Nanobody binder design against a Streptomyces helix-turn-helix transcriptional regulator

Target sequence: MNEDPREFRRRRIEAGLTQTELAGRIGKGRSRICDVEKGRAGLTPKDLKAVAQIFGCTVHDLLVPETTEQPSGAGRSVA

Starting nanobody (VHH) sequence: QVQLVESGGGLVQAGGSLRLSCAASGSISSIYEVGWYRQAPGKERELVAAISTRLGITYYADSVKGRFTISRDNAKNTVYLQMNSLKPEDTAVYYCAAADIDGDFKYWGQGTQVTVSS

A model of the two together, with the target as the first chain:
């Protein structure tokens, strides 16, 4: 999955869970949570759904936003 | 600040046991996890076990599951690593490390050598 590492860490801290505690709740090792928060790995959809339930949010809330706000209106005109 | 002091390392025959201790002092209320890392010569440092300080939830690397047990004595601010059925590949310098809630291990002891002979 395309998780946002910073949002994942922020929500884990907000939930009051260490990396070891969160990993244990979803039946994974601490190193998997550490790698997710460093942007080195992801979780399966099933595991990400379990995490979202623990955090009290949706899976969508944990993903990198898909919408790109890159308007081309910053160009300049030559008169 | 947090100081971590390891003890209990040494030389042991394969199949033997050792217990490592990590005594923490200083600003210990900021510590949310304690872990044991090891580093063999020419290898990367690896986390072998960790314990959360509030709930006592543990983690073990696959290479040590069933052989190593991490525990904590809250009254003594000491974390232990009981190492049973030791193998030559367990030979390494073992480091105690501590993390705050963000999960990064920031505080480190100076290490204790564990040598397992066949």
């Amino acid at each position: 999955m395309n998780e946002d590492p910073r949002e994942f860490r922020r929500r884990r801290i907000e939930a009051g869970l260490t990396q070891t505690e969160l990993a244990g709740r979803i039946g994974k090792g601490r190193s998997r949570i550490c790698d997710v928060e460093k942007g080195r790995a992801g979780l399966t959809p099933k595991d990400l759904k379990a995490v979202a339930q623990i955090f009290g949010c949706t899976v969508h809330d944990l993903l990198v936003p898909e919408t790109t706000e890159q308007p081309s209106g910053a160009g300049r005109s030559v008169a | 600040q947090v100081q971590l002091v390891e003890s209990g390392g040494g030389l042991v025959q394969a199949g033997g046991s050792l217990r490592l201790s990590c005594a923490a002092s200083g600003s210990i209320s900021s510590i949310y996890e304690v872990g044991w890392y090891r580093q063999a010569p020419g290898k990367e440092r690896e986390l072998v076990a960790a314990i959360s300080t509030r709930l006592g939830i543990t983690y073990y690397a696959d290479s040590v599951k069933g052989r190593f047990t991490i525990s904590r004595d809250n009254a003594k601010n000491t974390v232990y690593l009981q190492m049973n059925s030791l193998k030559p590949e367990d030979t390494a310098v073992y480091y105690c490390a501590a993390a705050d809630i963000d999960g990064d291990f920031k505080y480190w002891g100076q290490g204790t050598q564990v040598t397992v002979s066949s």

The site on the regulator combines helical residues, including R9, R12, I13, Q19, T20, E21, R30 and K38, with the loop residues G16, T18, K28 and G29. The nanobody meets it with all three CDRs. Numbering runs sequentially along each chain and follows no antibody scheme. All structures and binding changes described here are computed, with nothing measured in a lab. Each variant is compared with the parent, meaning the best design up to that point. Edits are always to the binder.

The first variant combines Y59Q in CDR2 with D104E in CDR3, and predicted binding is essentially unchanged. Y59 lies against the target's G29 and R30, whereas Q59 touches T20 and hydrogen bonds to the backbone of K28 and R30. E104 keeps the aspartate's salt bridges to target R9 and K38, and the binder's framework L47 comes into contact with R30. The changes may be individually neutral or may cancel, and the parent stays.

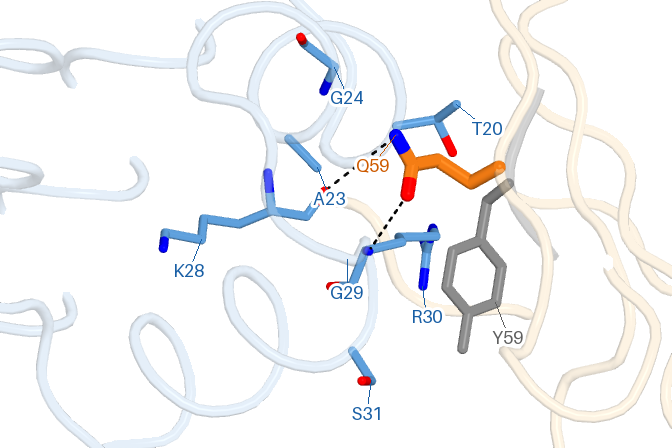
Y59Q near target T20, K28, G29 and R30, with the old side chain in gray, the new one in orange and target residues in blue. These views use one predicted model apiece and draw its polar contacts as dashes; a bond that most other predictions lack is treated as absent in the text.

With S52I in CDR2, predicted binding is much weaker. The parent's serine sits against target E21 and hydrogen bonds to it, while the variant cannot be placed on the target with confidence. Isoleucine has no hydroxyl and adds branched bulk beside a carboxylate, either of which could be the problem.

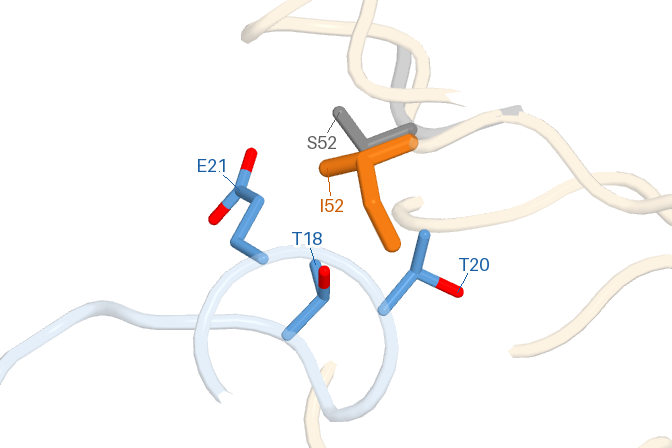
S52I overlaid on the parent's pose, with target T18, T20 and E21.

Pairing E33P in CDR1 with I101S in CDR3 gives a far poorer predicted binder. In the parent, E33 hydrogen bonds to target T18 and T20 and forms a salt bridge with R30. I101 rests on I13 and T18, with its backbone bonded to R12. The variant has no reliable binding pose. Proline removes the acid and serine removes most of a hydrophobic side chain, but their effects cannot be separated.

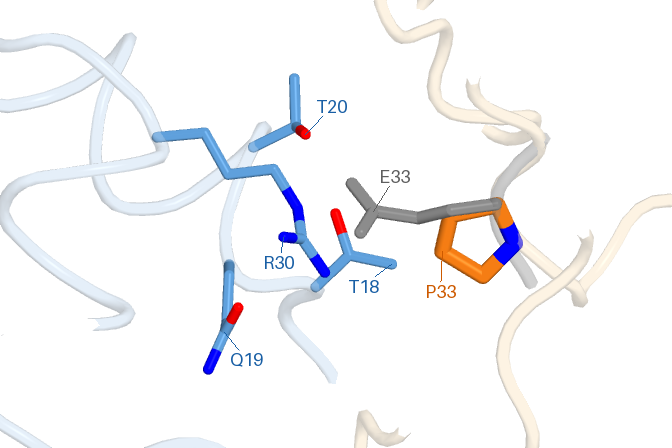
E33P overlaid on the parent's pose, with target T18, Q19, T20 and R30.

S52N makes predicted binding much weaker, and the modelled complex is uncertain. Asparagine could in principle replace the serine's hydrogen bond to target E21, so polarity alone is apparently not enough. Together with the isoleucine result, this suggests that the position has room only for a small side chain.

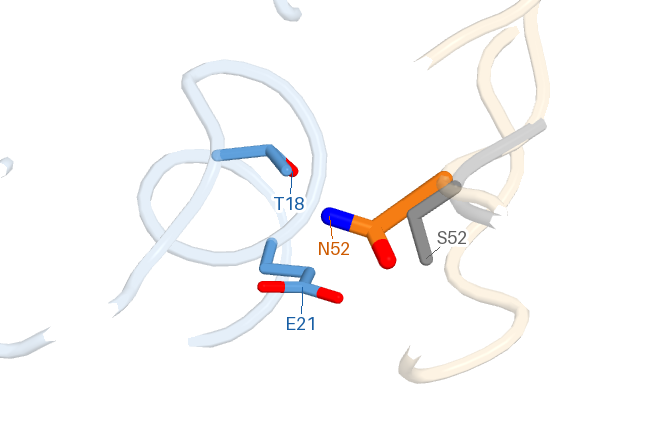
S52N overlaid on the parent's pose, with target T18 and E21.

The CDR3 edit D102T yields a poorer predicted binder, with no dependable placement on the target. D102 hydrogen bonds to target R9 and R12 through its backbone, which threonine also has, so the contacts do not directly explain the drop. The negative charge may help near these arginines, or a beta-branched residue may disturb the loop.

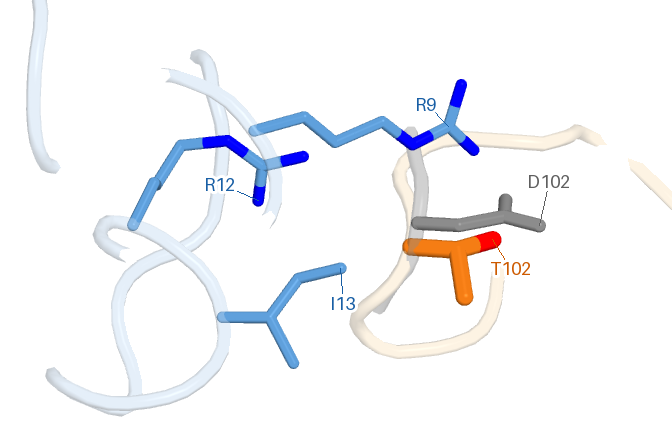
D102T beside target R9, R12 and I13.

For L55P in CDR2, predicted binding is far weaker. The leucine lies against target E21, and with proline the model settles on no clear pose. Proline shortens the side chain's reach and constrains the backbone, which could distort the loop that also presents S52.

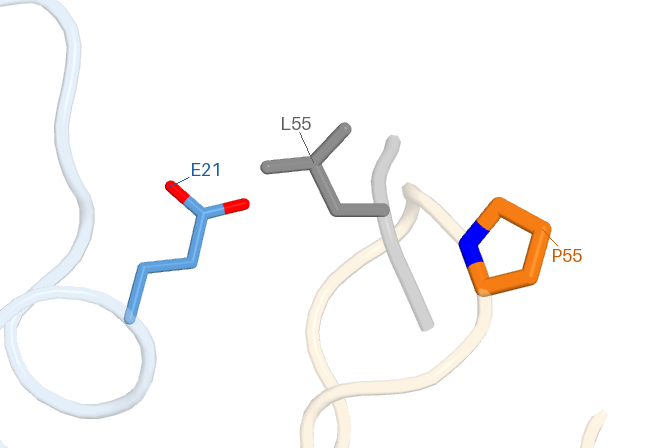
L55P beside target E21.

Y32W in CDR1 produces a better predicted binder. The tyrosine touches target T18, and the tryptophan extends that contact to G16. Glycine leaves the target's backbone exposed, a flat surface that plausibly suits the broader ring. The gain comes even though the binder's neighbouring E33 loses its contacts with T18 and its hydrogen bond to the T20 backbone. This variant becomes the parent.

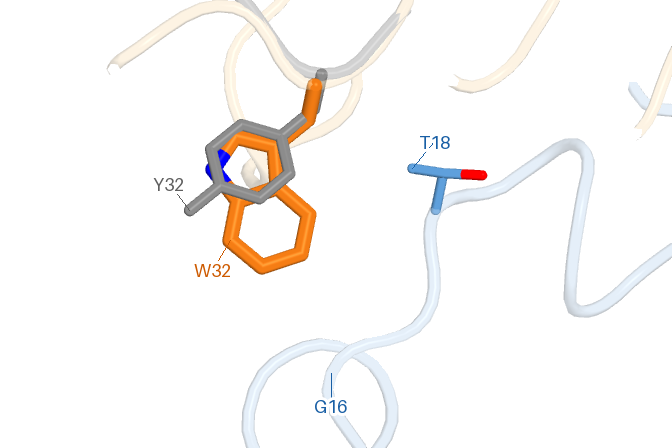
Y32W beside target G16 and T18.

When W32Y is combined with I101V, predicted binding is much weaker and the pose becomes unreliable. The first edit gives up the tryptophan that reaches target G16, and the second shortens the side chain covering I13 and T18. This variant is simply the starting design plus I101V, so the size of the drop suggests that valine adds a cost beyond undoing the earlier gain.

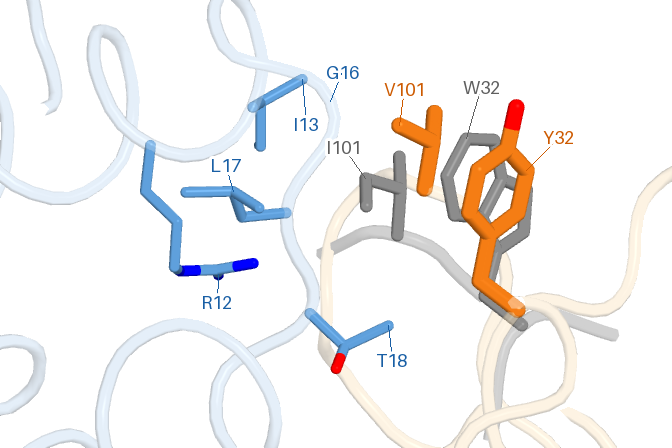
I101V and W32Y with target R12, I13, G16, L17 and T18.

G103D in CDR3 is a much poorer predicted binder than the parent. The glycine's backbone hydrogen bonds to target R30, and the aspartate variant has no trustworthy docking position. An acid might seem well suited to such an arginine-rich surface, but the loop probably needs glycine's small size or backbone freedom here.

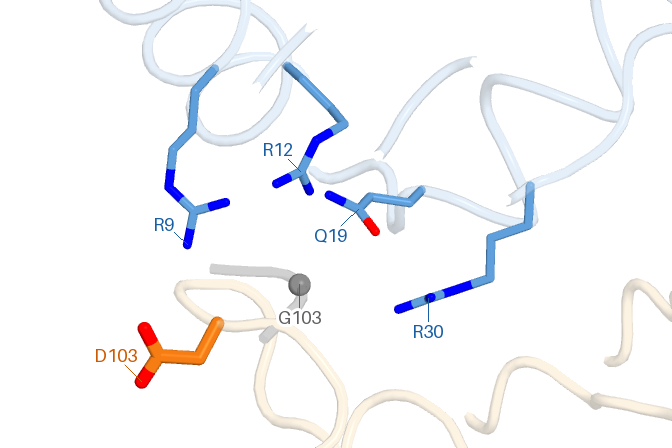
G103D among target R9, R12, Q19 and R30.

The variant carrying L55K and D104E has weaker predicted binding. K55 still touches target E21, as leucine does, but forms no salt bridge with it, and E104 retains the salt bridges to R9 and K38. The contacts therefore leave the loss unexplained. D104E also appears in the earlier neutral variant, which casts some suspicion on the lysine, although neither edit is tested alone.

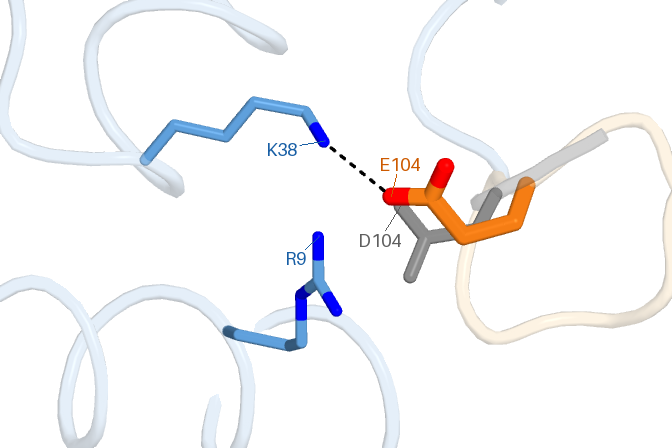
D104E beside target R9 and K38.

With Y59N and I101L together, predicted binding is stronger. N59 keeps the tyrosine's contact with target G29 and R30 and adds hydrogen bonds to the backbone of K28 and R30, a natural role for a short amide. L101 preserves the backbone bond to R12 and the contact with I13 and T18, and also reaches G16. Elsewhere on the binder, E33 regains contact with T18 and bonds to the backbone of Q19 and T20, though it lies less closely against R30, and I57 leaves T20. Either edit could account for the gain, and both pass into the new parent.

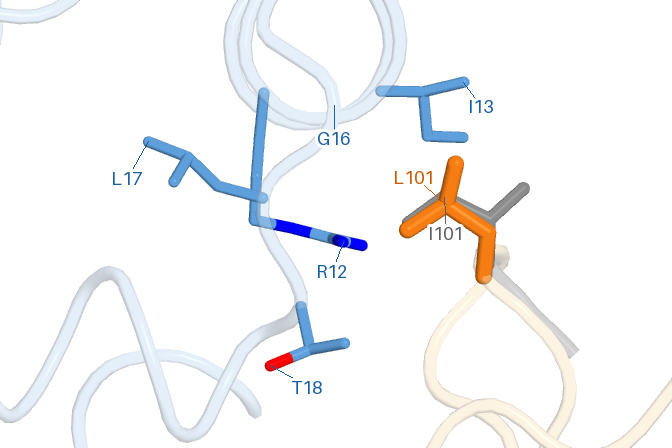
I101L beside target R12, I13, G16, L17 and T18.

D104T weakens predicted binding. The aspartate forms salt bridges with target R9 and K38, whereas threonine makes no persistent contact with the target. Since glutamate preserves those bridges, the likely requirement at this position is a negative charge.

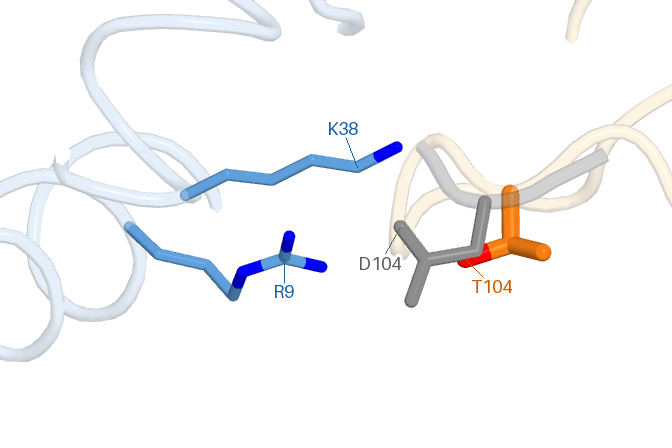
D104T beside target R9 and K38.

A far poorer predicted binder results from L101H. Histidine retains the backbone hydrogen bond to target R12 and still touches I13, but loses leucine's contact with G16 and T18. A flat, polar ring seems to fill this patch less well than an aliphatic side chain.

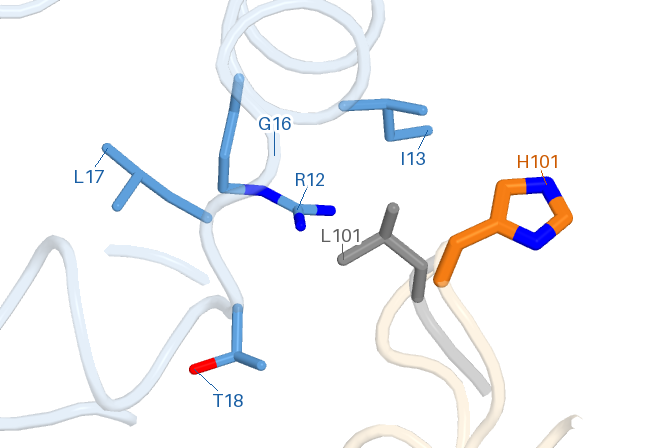
L101H beside target R12, I13, G16, L17 and T18.

E33D shortens the CDR1 acid by one methylene, and predicted binding is stronger. Aspartate keeps the salt bridge to target R30, the contact with T18 and the hydrogen bonds to the side chain and backbone of T20. It trades the bond to the Q19 backbone for one to T18. The shorter, less flexible side chain may hold its carboxylate more neatly between the threonines and the arginine. D33 is carried forward in the parent.

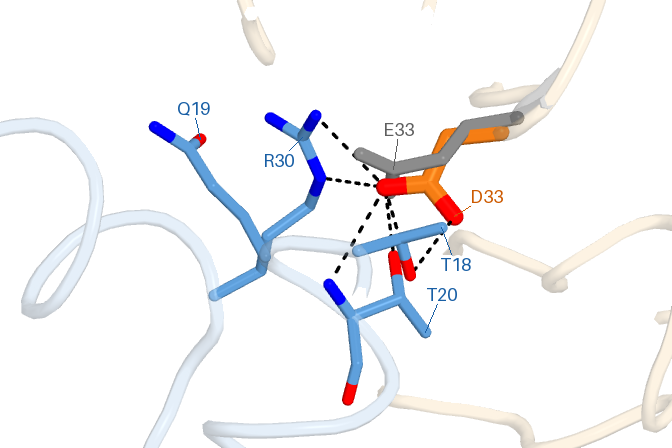
E33D among target T18, Q19, T20 and R30.

Combining D33E with G103N leaves predicted binding far weaker, and the binder's position is poorly defined. The first edit reverses the shortening of the acid that engages target T18, T20 and R30. The second replaces the glycine whose backbone bonds to R30. Because the previous parent docks with E33, the asparagine is the likelier cause of the uncertain pose, in line with G103D.

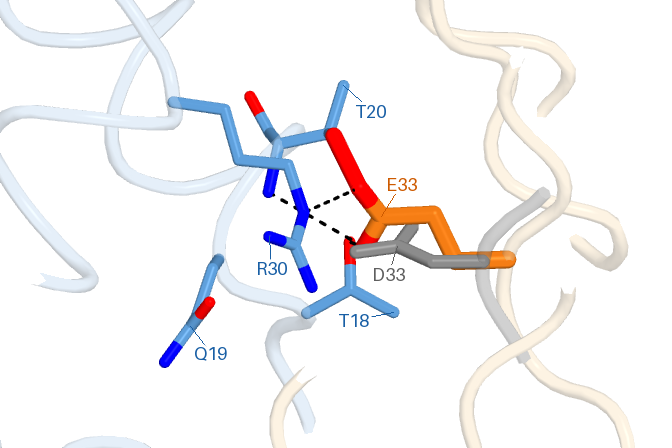
D33E among target T18, Q19, T20 and R30.

L55P, made this time on the current parent, gives a much poorer predicted binder. Proline loses leucine's contact with target E21 and finds no stable replacement. The binder's adjacent R54 gains a salt bridge to E21 and a hydrogen bond to the G16 backbone, which hints at a rearranged CDR2, but these new bonds do not make up the loss.

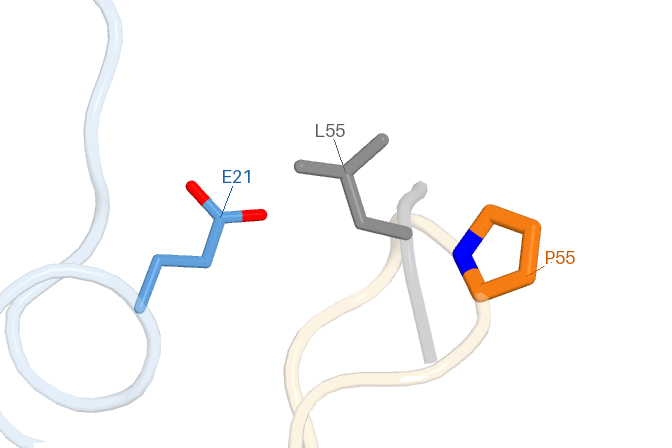
L55P beside target E21.

For the CDR2 pair I51Y and I57H, predicted binding is much weaker. In the parent, I51 only grazes target T20 and I57 rests against E21. The variant yields no convincing pose. Both edits replace aliphatic side chains with rings, which may crowd the interface or reshape the loop, and neither can be singled out.

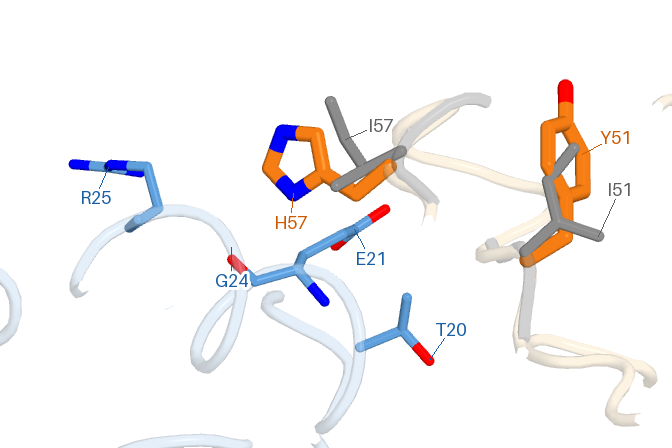
I57H and I51Y overlaid on the parent's pose, with target T20, E21, G24 and R25.

L101V on its own gives far weaker predicted binding. Valine still touches target I13 but loses both the contact with T18 and the backbone hydrogen bond to R12. New contacts from binder D33 to R30 and from binder R54 to the G16 backbone do not compensate. As the earlier valine variant also suggests, this side chain is probably too short to span the patch.

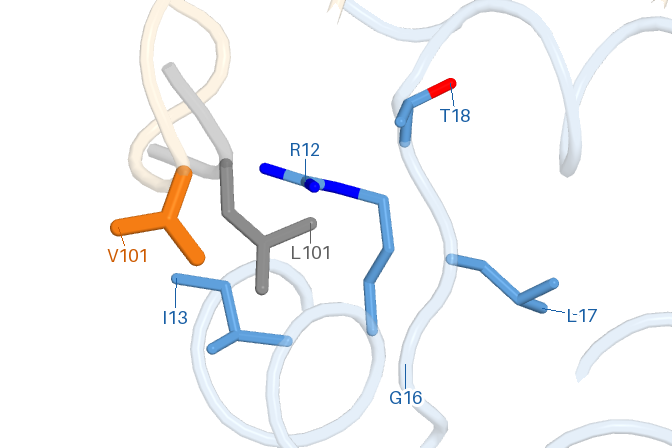
L101V beside target R12, I13, G16, L17 and T18.

The CDR3 edit F105V makes a poorer predicted binder. Phenylalanine lies against target R30, where an aromatic face can suit the arginine side chain, while valine keeps no lasting contact. Binder Y37 picks up a hydrogen bond to R30 and binder A50 touches T20, but these apparently cannot replace the ring. The parent is retained.

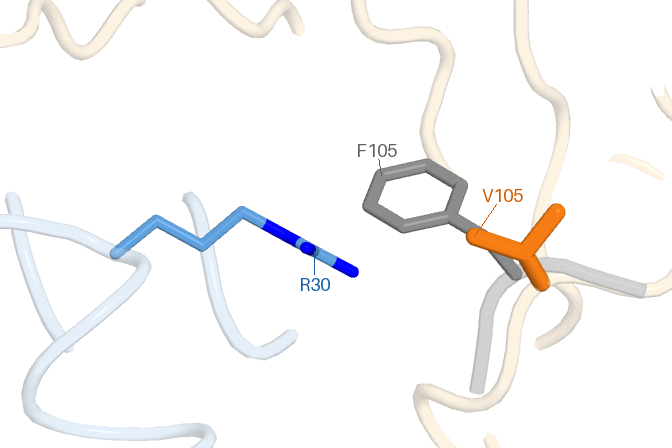
F105V beside target R30.

The best design overall carries Y32W, E33D, Y59N and I101L. Its interface is modelled with confidence, and its predicted binding is much stronger than that of the starting nanobody.

Final sequence: QVQLVESGGGLVQAGGSLRLSCAASGSISSIWDVGWYRQAPGKERELVAAISTRLGITNYADSVKGRFTISRDNAKNTVYLQMNSLKPEDTAVYYCAAADLDGDFKYWGQGTQVTVSS

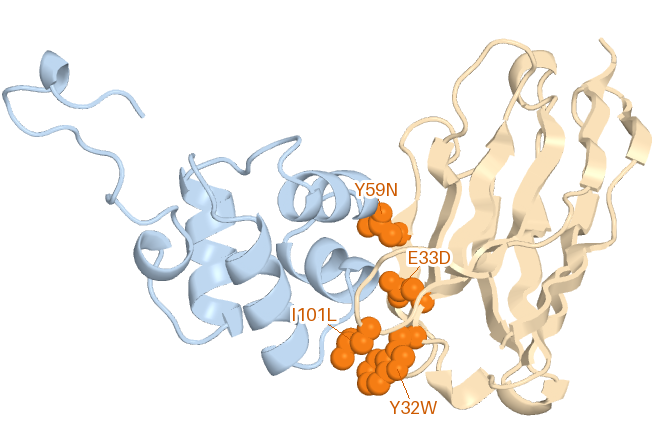
The final complex, with the target in pale blue, the binder in pale orange and side chains that differ from the start as orange spheres.

The predictions favor a binder that surrounds target R30 and covers the stretch from I13 to E21. Binder position 33 does best with a short acid linking T18, T20 and R30. Phenylalanine at 105 and the backbone of glycine at 103 also engage R30, while asparagine at 59 bonds to the backbone of K28 and R30. Tryptophan is preferred at 32, against T18, and position 101 needs an aliphatic side chain long enough to span I13 and T18. Leucine serves there, although its advantage over isoleucine is seen only together with Y59N. Near the target's R9, R12 and K38, the predictions favor keeping aspartate at 102 and an acid at 104. Around target E21, they favor a small serine at 52 and the original leucine and isoleucine at 55 and 57.

The edits to avoid, on these predictions, are larger residues at 52 or 103, proline at 55, valine or histidine at 101, threonine at 102 or 104, and loss of the ring at 105. Adding an opposite charge near a charged target residue is no guarantee of stronger predicted binding, and the improvements here come from closer adjustments of length and shape at positions already in contact.